Minibinder design against a Streptomyces colicin D immunity protein domain

The binder covered a broad, largely hydrophobic surface of a Streptomyces protein containing a colicin D immunity protein domain, lying across exposed strands and the helices beside them. All structures and binding outcomes here were computed, not measured, and may be mistaken.

Target: MCGTAKAEVAAVEVATVEETLTRHIRTAEGPLLIALPDLSGALLVTHEGYALLAGTDAFLDHSVPEGTDKAIVDFRRYAARTGRRNPTLRAVADAFRPSEWAWASTSQVAPESATANQLSLMEAFTADGISAEDFARSWLAARREAMHRHERLRDPLSAILDQVFYALDEYVIDPGLRDADDMTDEQLRQIVSEQSLALAAEARTCGARVLPGEAKATPGD

Starting binder: MISKEFLEQMKLMKQGKLTPQELIKIVEENPEKFKDTNFVFKPPGSEEYVEQMRKQGKELLIIY

Backbone model:
């Protein structure tokens, strides 16, 4: 007999047959977690009228063929319709705001977003429509606003914008650093132009993915 | 992405040190830590997501 106060402990079981899994789902008195052994994906089944699915991008691509963005939008609509009768659903929908709006490509970015502003500033700067100083100040402000608004990004878009951020972190307006050794406006423009080209390339690649409601022949493509 | 944070909770659950009820509370109270976690819900019929999970692995852990 252990002399310590016992906290509630989870029961862990391995299911190798469908019958075992179905039985647990039907007979559970409380919520269940169902997970892949390598923890690359999990489904939390609650008794509150929802399930929570989490995992790697590969796991979610297979598990949510309609797309996670559509699934989350549908959930928020459902929670809005039923929230007075089930306040837990409304609370969950509010707690899990727009991480479901994680944008992976420019085509997914909402046009009035702070992220859209970051993209527009890159276009204007590469076209020599604003100065490097104005670009740096405005782009970094837009990035802070995107974080404040919880605009969530995924790769490849996230990685591309991170490269712009790293370049701007190195770009010095501070008079304490020497211009001869520091990044020039033209070097900054070249980096931003390269990332703008990467955005265009990734938009083409993302557009080739099978989207909800569209089927693409796998062979030959 | 907060897959590191979610993974740590999953490791605790796999060890029997965290219950699903406790995980629900953590997720609901700290949504920003799980920003890369996507949410799919269905009232009765979540079985289709379980079936997709079975297609991705021969063994599933059931924690309750």
């Amino acid at each position: 007999m252990c002399g310590t106060a016992k906290a509630e402990v989870a029961a862990v079981e391995v299911a190798t047959v469908e019958e075992t899994l179905t039985r647990h789902i039907r007979t559970a008195e409380g919520p269940l977690l169902i997970a892949l052994p390598d923890l690359s994906g999990a489904l939390l089944v609650t008794h509150e009228g929802y399930a929570l699915l989490a995992g790697t991008d590969a796991f979610l691509d297979h598990s949510v063929p309609e797309g996670t963005d559509k699934a989350i939008v549908d959930f928020r609509r459902y929670a809005a319709r039923t929230g007075r009768r089930n306040p837990t659903l409304r609370a969950v929908a509010d707690a899990f705001r727009p991480s479901e709006w994680a944008w992976a490509s420019t085509s997914q970015v909402a046009p009035e977003s702070a992220t859209a502003n970051q993209l527009s500033l890159m276009e204007a700067f590469t076209a020599d429509g604003i100065s490097a100083e104005d670009f740096a100040r405005s782009w970094l402000a837009a990035r802070r606003e995107a974080m404040h608004r919880h605009e969530r990004l995924r790769d490849p878009l996230s990685a591309i914008l991170d490269q712009v951020f790293y370049a701007l972190d190195e770009y010095v307006i501070d008079p304490g650093l020497r211009d001869a050794d520091d990044m020039t406006d033209e070097q900054l423009r070249q980096i931003v132009s390269e990332q703008s080209l990467a955005l265009a390339a990734e938009a083409r690649t993302c557009g080739a993915r099978v989207l909800p409601g569209e089927a693409k022949a796998t062979p030959g493509d | 992405m907060i897959s590191k944070e979610f993974l740590e909770q999953m490791k605790l659950m796999k060890q029997g040190k965290l219950t699903p009820q406790e995980l629900i509370k953590i997720v609901e109270e700290n949504p920003e830590k799980f920003k890369d976690t996507n949410f799919v819900f269905k009232p009765p019929g979540s079985e289709e997501y379980v079936e997709q999970m079975r297609k991705q692995g021969k063994e599933l852990l059931i924690i309750y």

Each step made replacements in the parent, the best binder up to that point.

With F6Y, F39Y and F41K in step 1, the binder was predicted to rank below the parent. Y39 gained a backbone hydrogen bond to target L53 but left target L52. K41 put a charge where phenylalanine had packed against target Y50 and F75, a plausible cost, though not one tested separately.

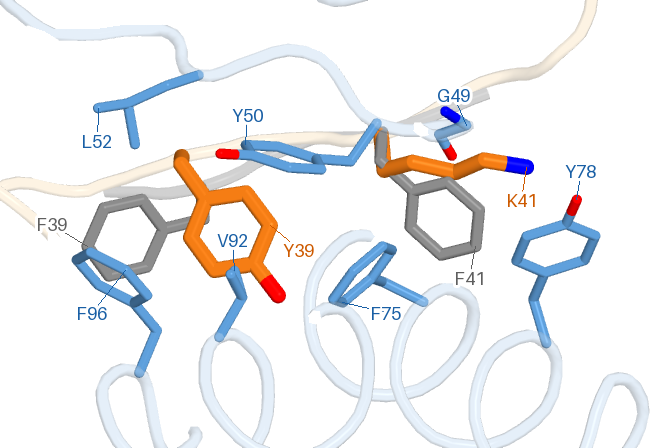
F41K and F39Y near target Y50, L52, F75 and F96, with old side chains gray, new ones orange and target residues blue. Dashes in these pictures mark polar contacts in a single prediction; the text follows the consensus of the predictions, so the two can differ.

In step 2, the binder with M1S, S46K and Y64H was predicted to outbind the parent, and replaced it. The longer K46 reached target I25 and V45, where serine had made no steady contact. H64 kept a backbone bond to target A11 but lost the hydrogen bond to target E13, and S1 stayed free. Binder N38 also gained hydrogen bonds to target G55. No single replacement could be credited.

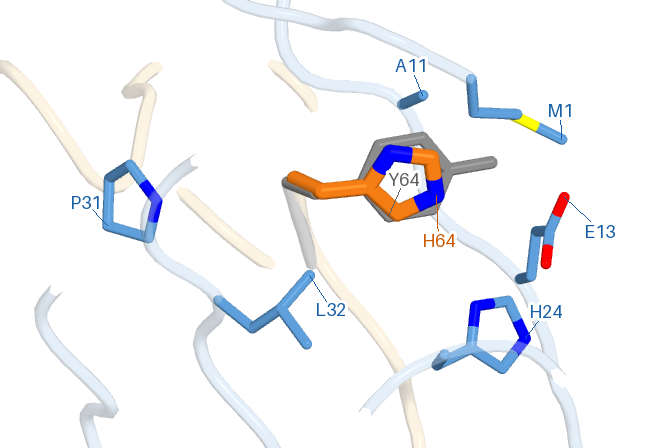
Y64H near target A11, E13, H24 and L32.

Step 3, N38E, Q52R and L61K, left a far weaker predicted binder. It had no reliable pose to explain why. All three added charge: at the bonds to target G55, beside target S63 and P65, and against nonpolar target A35 and P37, respectively.

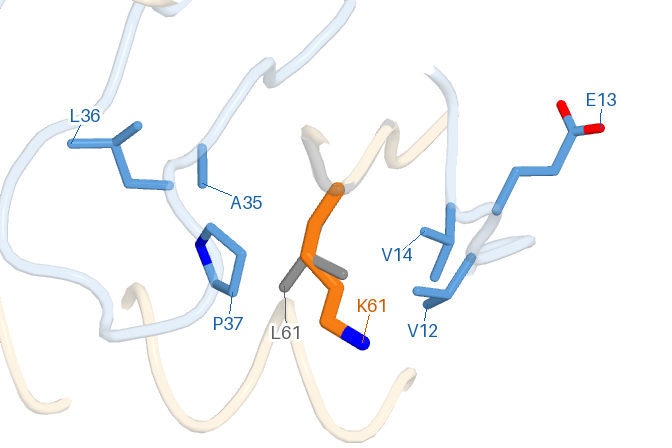
L61K near target V14, A35 and P37.

With I2V, P31F and K35R in step 4, the binder likely ranked far below the parent. Its placement was also uncertain. In the parent, I2 had touched target S40 and G55, while P31 and K35 met target A95 and K35 formed a salt bridge with target E100. Removing proline may have disturbed that binder loop.

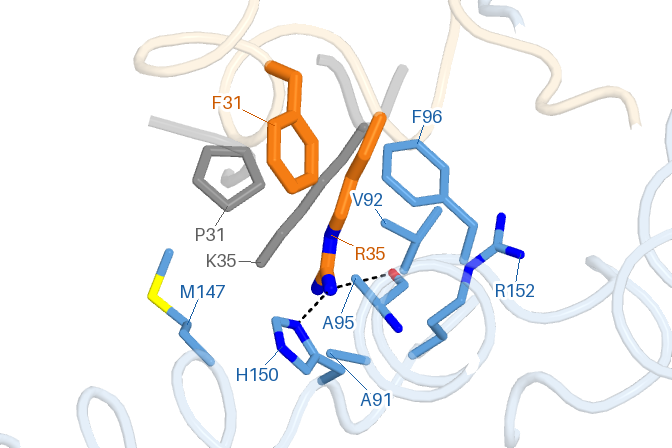
P31F and K35R near target V92, A95 and F96.

Step 5's binder, with F39I, K42E and K58F, was predicted to badly underperform the parent. No dependable pose emerged. F39 had rested on target L52 and A54, and K58 had only grazed the target. K42E reversed a charge paired with target E66, so repulsion was one possible cause.

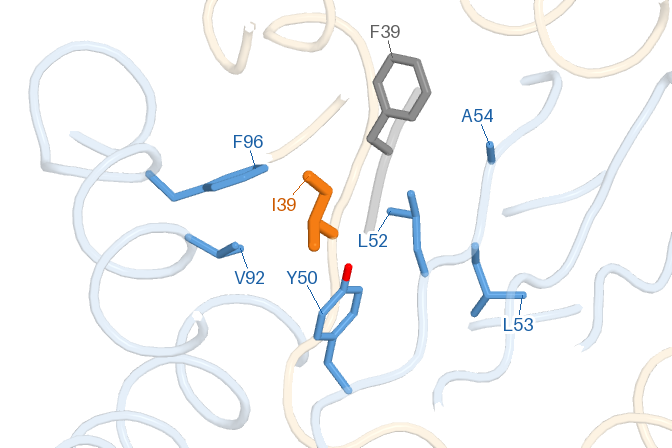
F39I near target L52, A54 and F96, with the variant laid onto the parent's pose.

E47K, R54F and L61F in step 6 gave a weaker binder in the prediction. F54 found hydrophobic partners in target I34, L36, L43 and F59, and F61 reached target V14. However, the salt bridges from binder E47 to target R26 and binder R54 to target E18 disappeared, which may have outweighed the new packing.

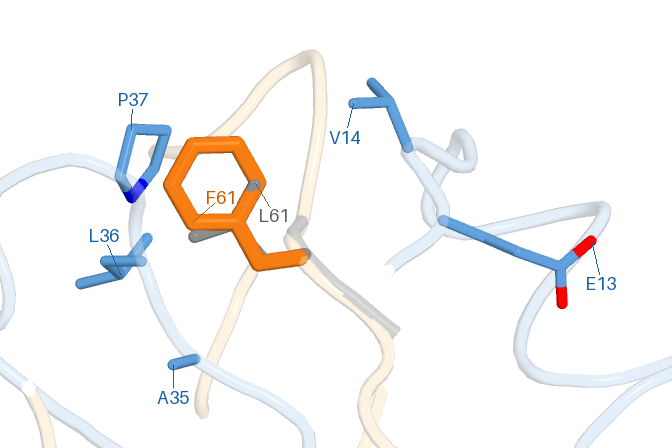
L61F near target V14, A35 and P37.

Step 7 combined N38E and L61K, and the binder likely ranked far below the parent. E38 lost the bonds to target G55 and sat near target D57, a like charge. K61 kept its backbone bond to target A35 but no longer packed against that residue.

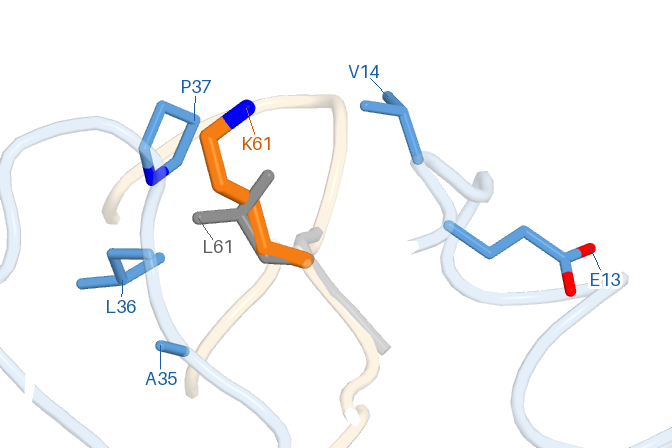
L61K beside target A35, L36 and P37.

With P31I and F34L in step 8, the binder was expected to fall far short of the parent. I31 lost proline's contact with target A95, and L34 lay against target G55 rather than near target L52 and F96. Binder I2, F6 and M10 each lost a contact, suggesting that the loop changes disturbed the neighboring parts.

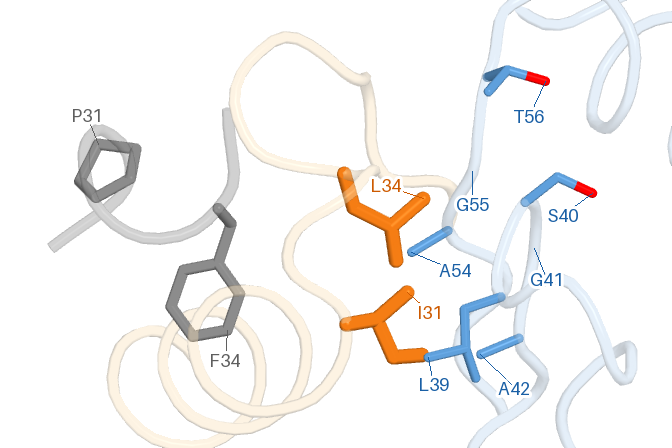
F34L and P31I with target L39, A54 and G55, the old binder laid onto the new pose.

Q52R and Q56G in step 9 left a weaker predicted binder. R52 added hydrogen bonds to target H62 and S63. Glycine, lacking a side chain, gave up Q56's hydrogen bond to target S63 and most of its packing on target L36, F59 and H62. Binder N38 also lost its bonds to target G55.

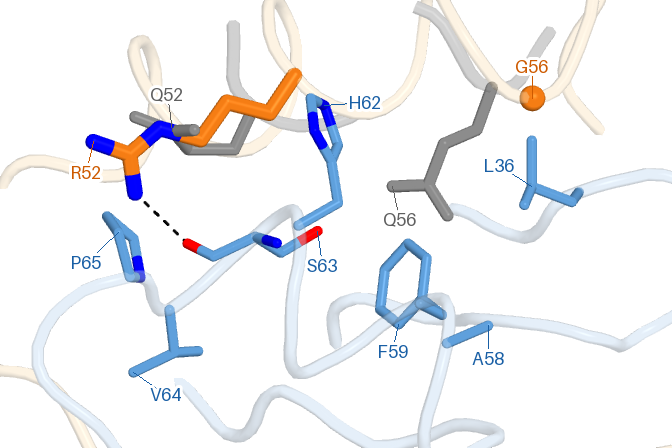
Q52R and Q56G near target L36, F59, H62 and S63.

With Q52K and Q56G in step 10, the binder likely ranked alongside the parent, which was retained. K52 bonded to the backbone of target S63, while G56 again made little contact. Binder N38 kept its bonds this time. Losing Q56's side chain therefore seemed tolerable in some combinations.

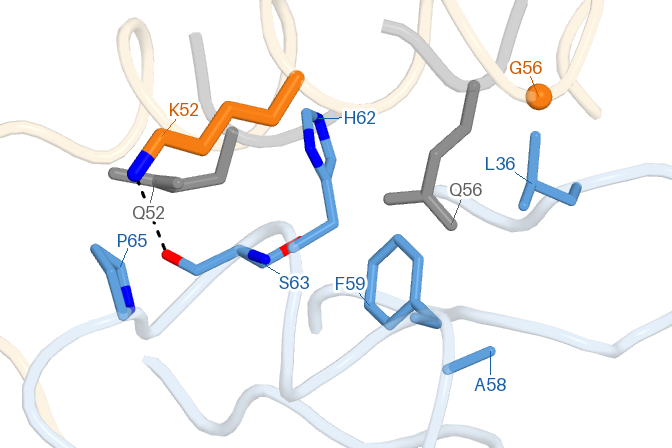
Q52K and Q56G near target L36, F59, H62 and S63.

In step 11, the binder with N38E alone was predicted to underperform the parent by a wide margin. E38 lost both hydrogen bonds to target G55 and only brushed target L53 and A54. This replacement could have accounted for the losses in steps 3 and 7, leaving the effect of L61K unresolved.

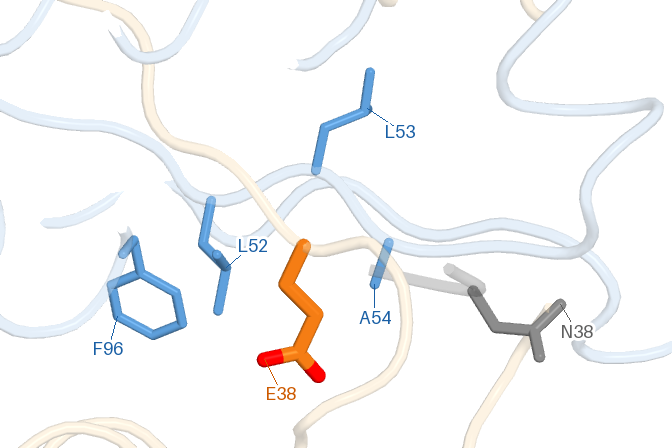
N38E near target L52, L53 and A54, with the old binder laid onto the new pose.

Step 12, Q21E, K46I and H64Y, weakened predicted binding. E21 still touched target P31, but I46 kept only target V45, losing target I25. Y64 packed on target H24 without the backbone bond to target A11. Either loss could have contributed.

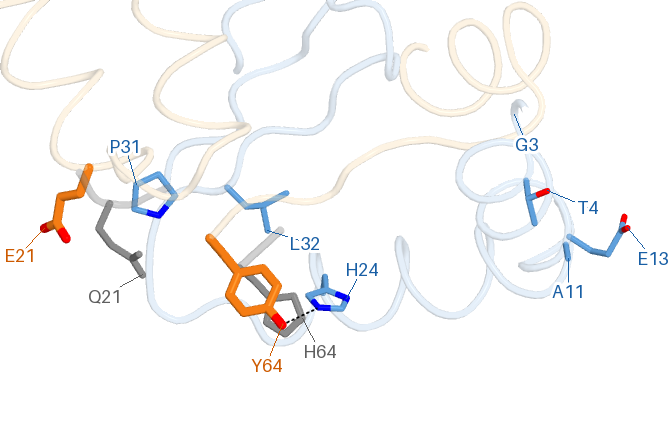
H64Y and Q21E near target A11, H24, P31 and L32.

With F6Y alone in step 13, the binder likely ranked below the parent. Y6 still packed on target A54 and added hydrogen bonds to the backbone of target L39 and A42. Binder M10 lost target A42, however, and binder N38 lost a backbone bond to target G55. The hydroxyl may have gained its partners by displacing other contacts.

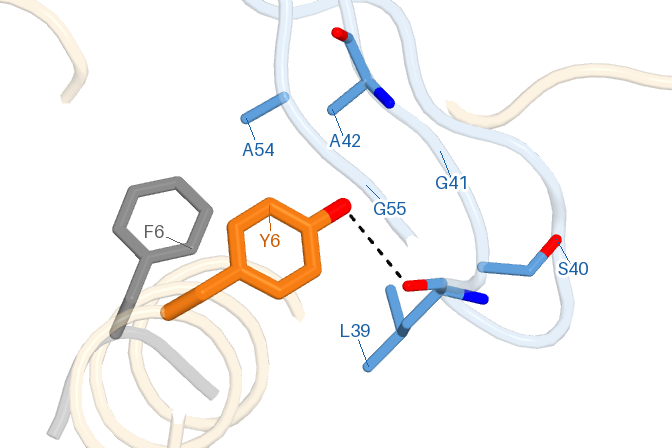
F6Y near target L39, A42 and A54, with the old binder laid onto the new pose.

Step 14's binder, with E59L, was predicted to bind far less well than the parent. Leucine kept the contact with target V14 and added target T16, so local packing did not explain the drop. Farther away, binder N38 lost its bonds to target G55.

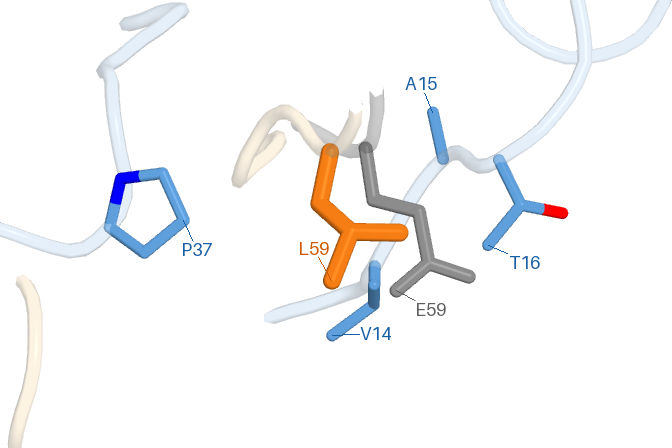
E59L near target V14 and T16.

S3P and T37V in step 15 made a stronger predicted binder, which became the parent. Valine packed on target A54 and G55, a small nonpolar patch, whereas threonine had only grazed target L60. P3 made no steady contact but may have stiffened the binder's N-terminus. The pose shifted: binder I2 gained a backbone bond to target L39, while binder M10 and K14 left that residue. The two effects were not separated.

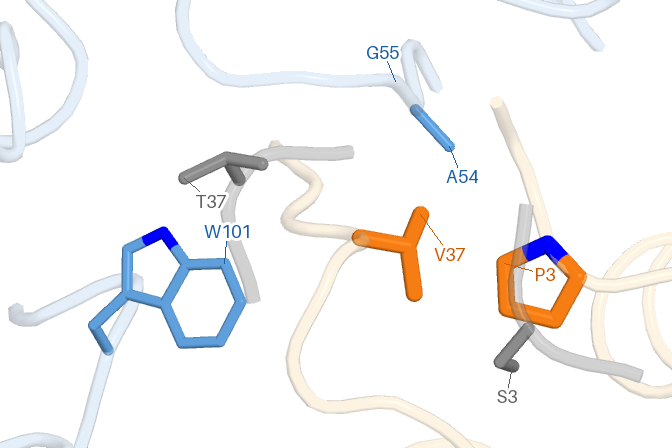
T37V and S3P with target A54, G55 and W101, the old binder laid onto the new pose.

With Q52R in step 16, the binder likely ranked above the parent, and the replacement was kept. Glutamine had only packed on target S63. Arginine bonded to that residue's backbone, reached target P65 and formed a salt bridge with target E66. That bridge, absent in step 9, plausibly helped, although the parent differed and Q56 was now intact.

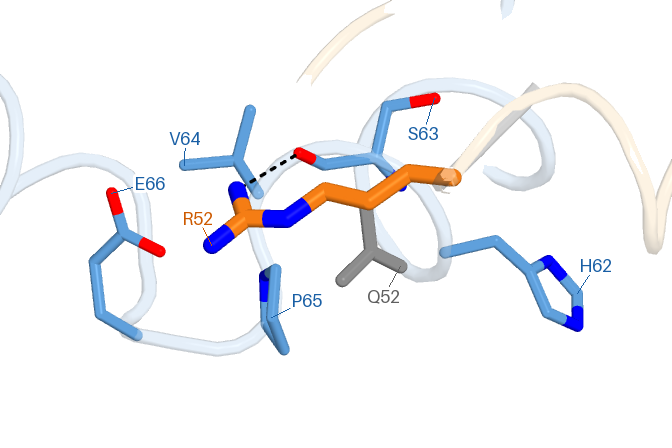
Q52R near target S63, P65 and E66.

The best design overall carried M1S, S3P, T37V, S46K, Q52R and Y64H. It had a confidently modelled interface and was predicted to bind far better than the starting binder.

Final binder: SIPKEFLEQMKLMKQGKLTPQELIKIVEENPEKFKDVNFVFKPPGKEEYVERMRKQGKELLIIH

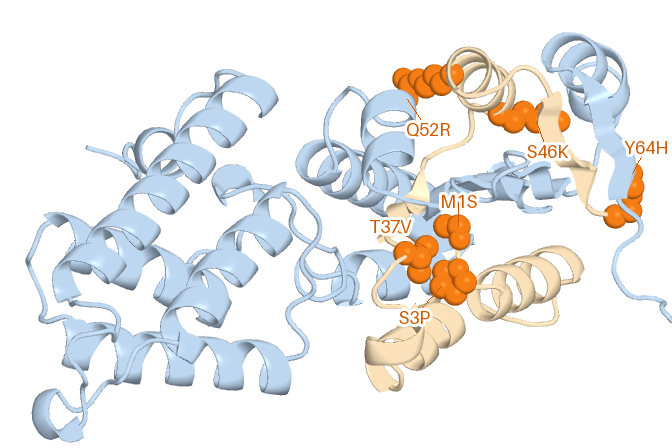
The final complex, with the target pale blue, the binder pale orange and side chains changed from the start as orange spheres.

The predictions favored a binder that paired two strands with the target's backbone. Binder N38, V40 and K42 bonded to target G55, L53 and A51, while binder residues 60 to 64 bonded to target A11, E13, A15, L33 and A35. Hydrophobic side chains filled in around them: binder F39 and F41 against target Y50, L52, F75 and F96, binder F6 and V37 on target A54, and binder M10 and M53 on the target's nonpolar strands.

Around that core, the favored design matched charges, with binder K42 and R52 facing target E66, binder R54 facing target E18 and binder E47 facing target R26. It also had a long side chain at binder position 46, reaching target I25. The clearest replacements to avoid were N38E, E59L and, less severely, F6Y, each unfavorable alone. Replacing binder P31 or reversing the paired charges also fared poorly, but was only tried alongside other changes.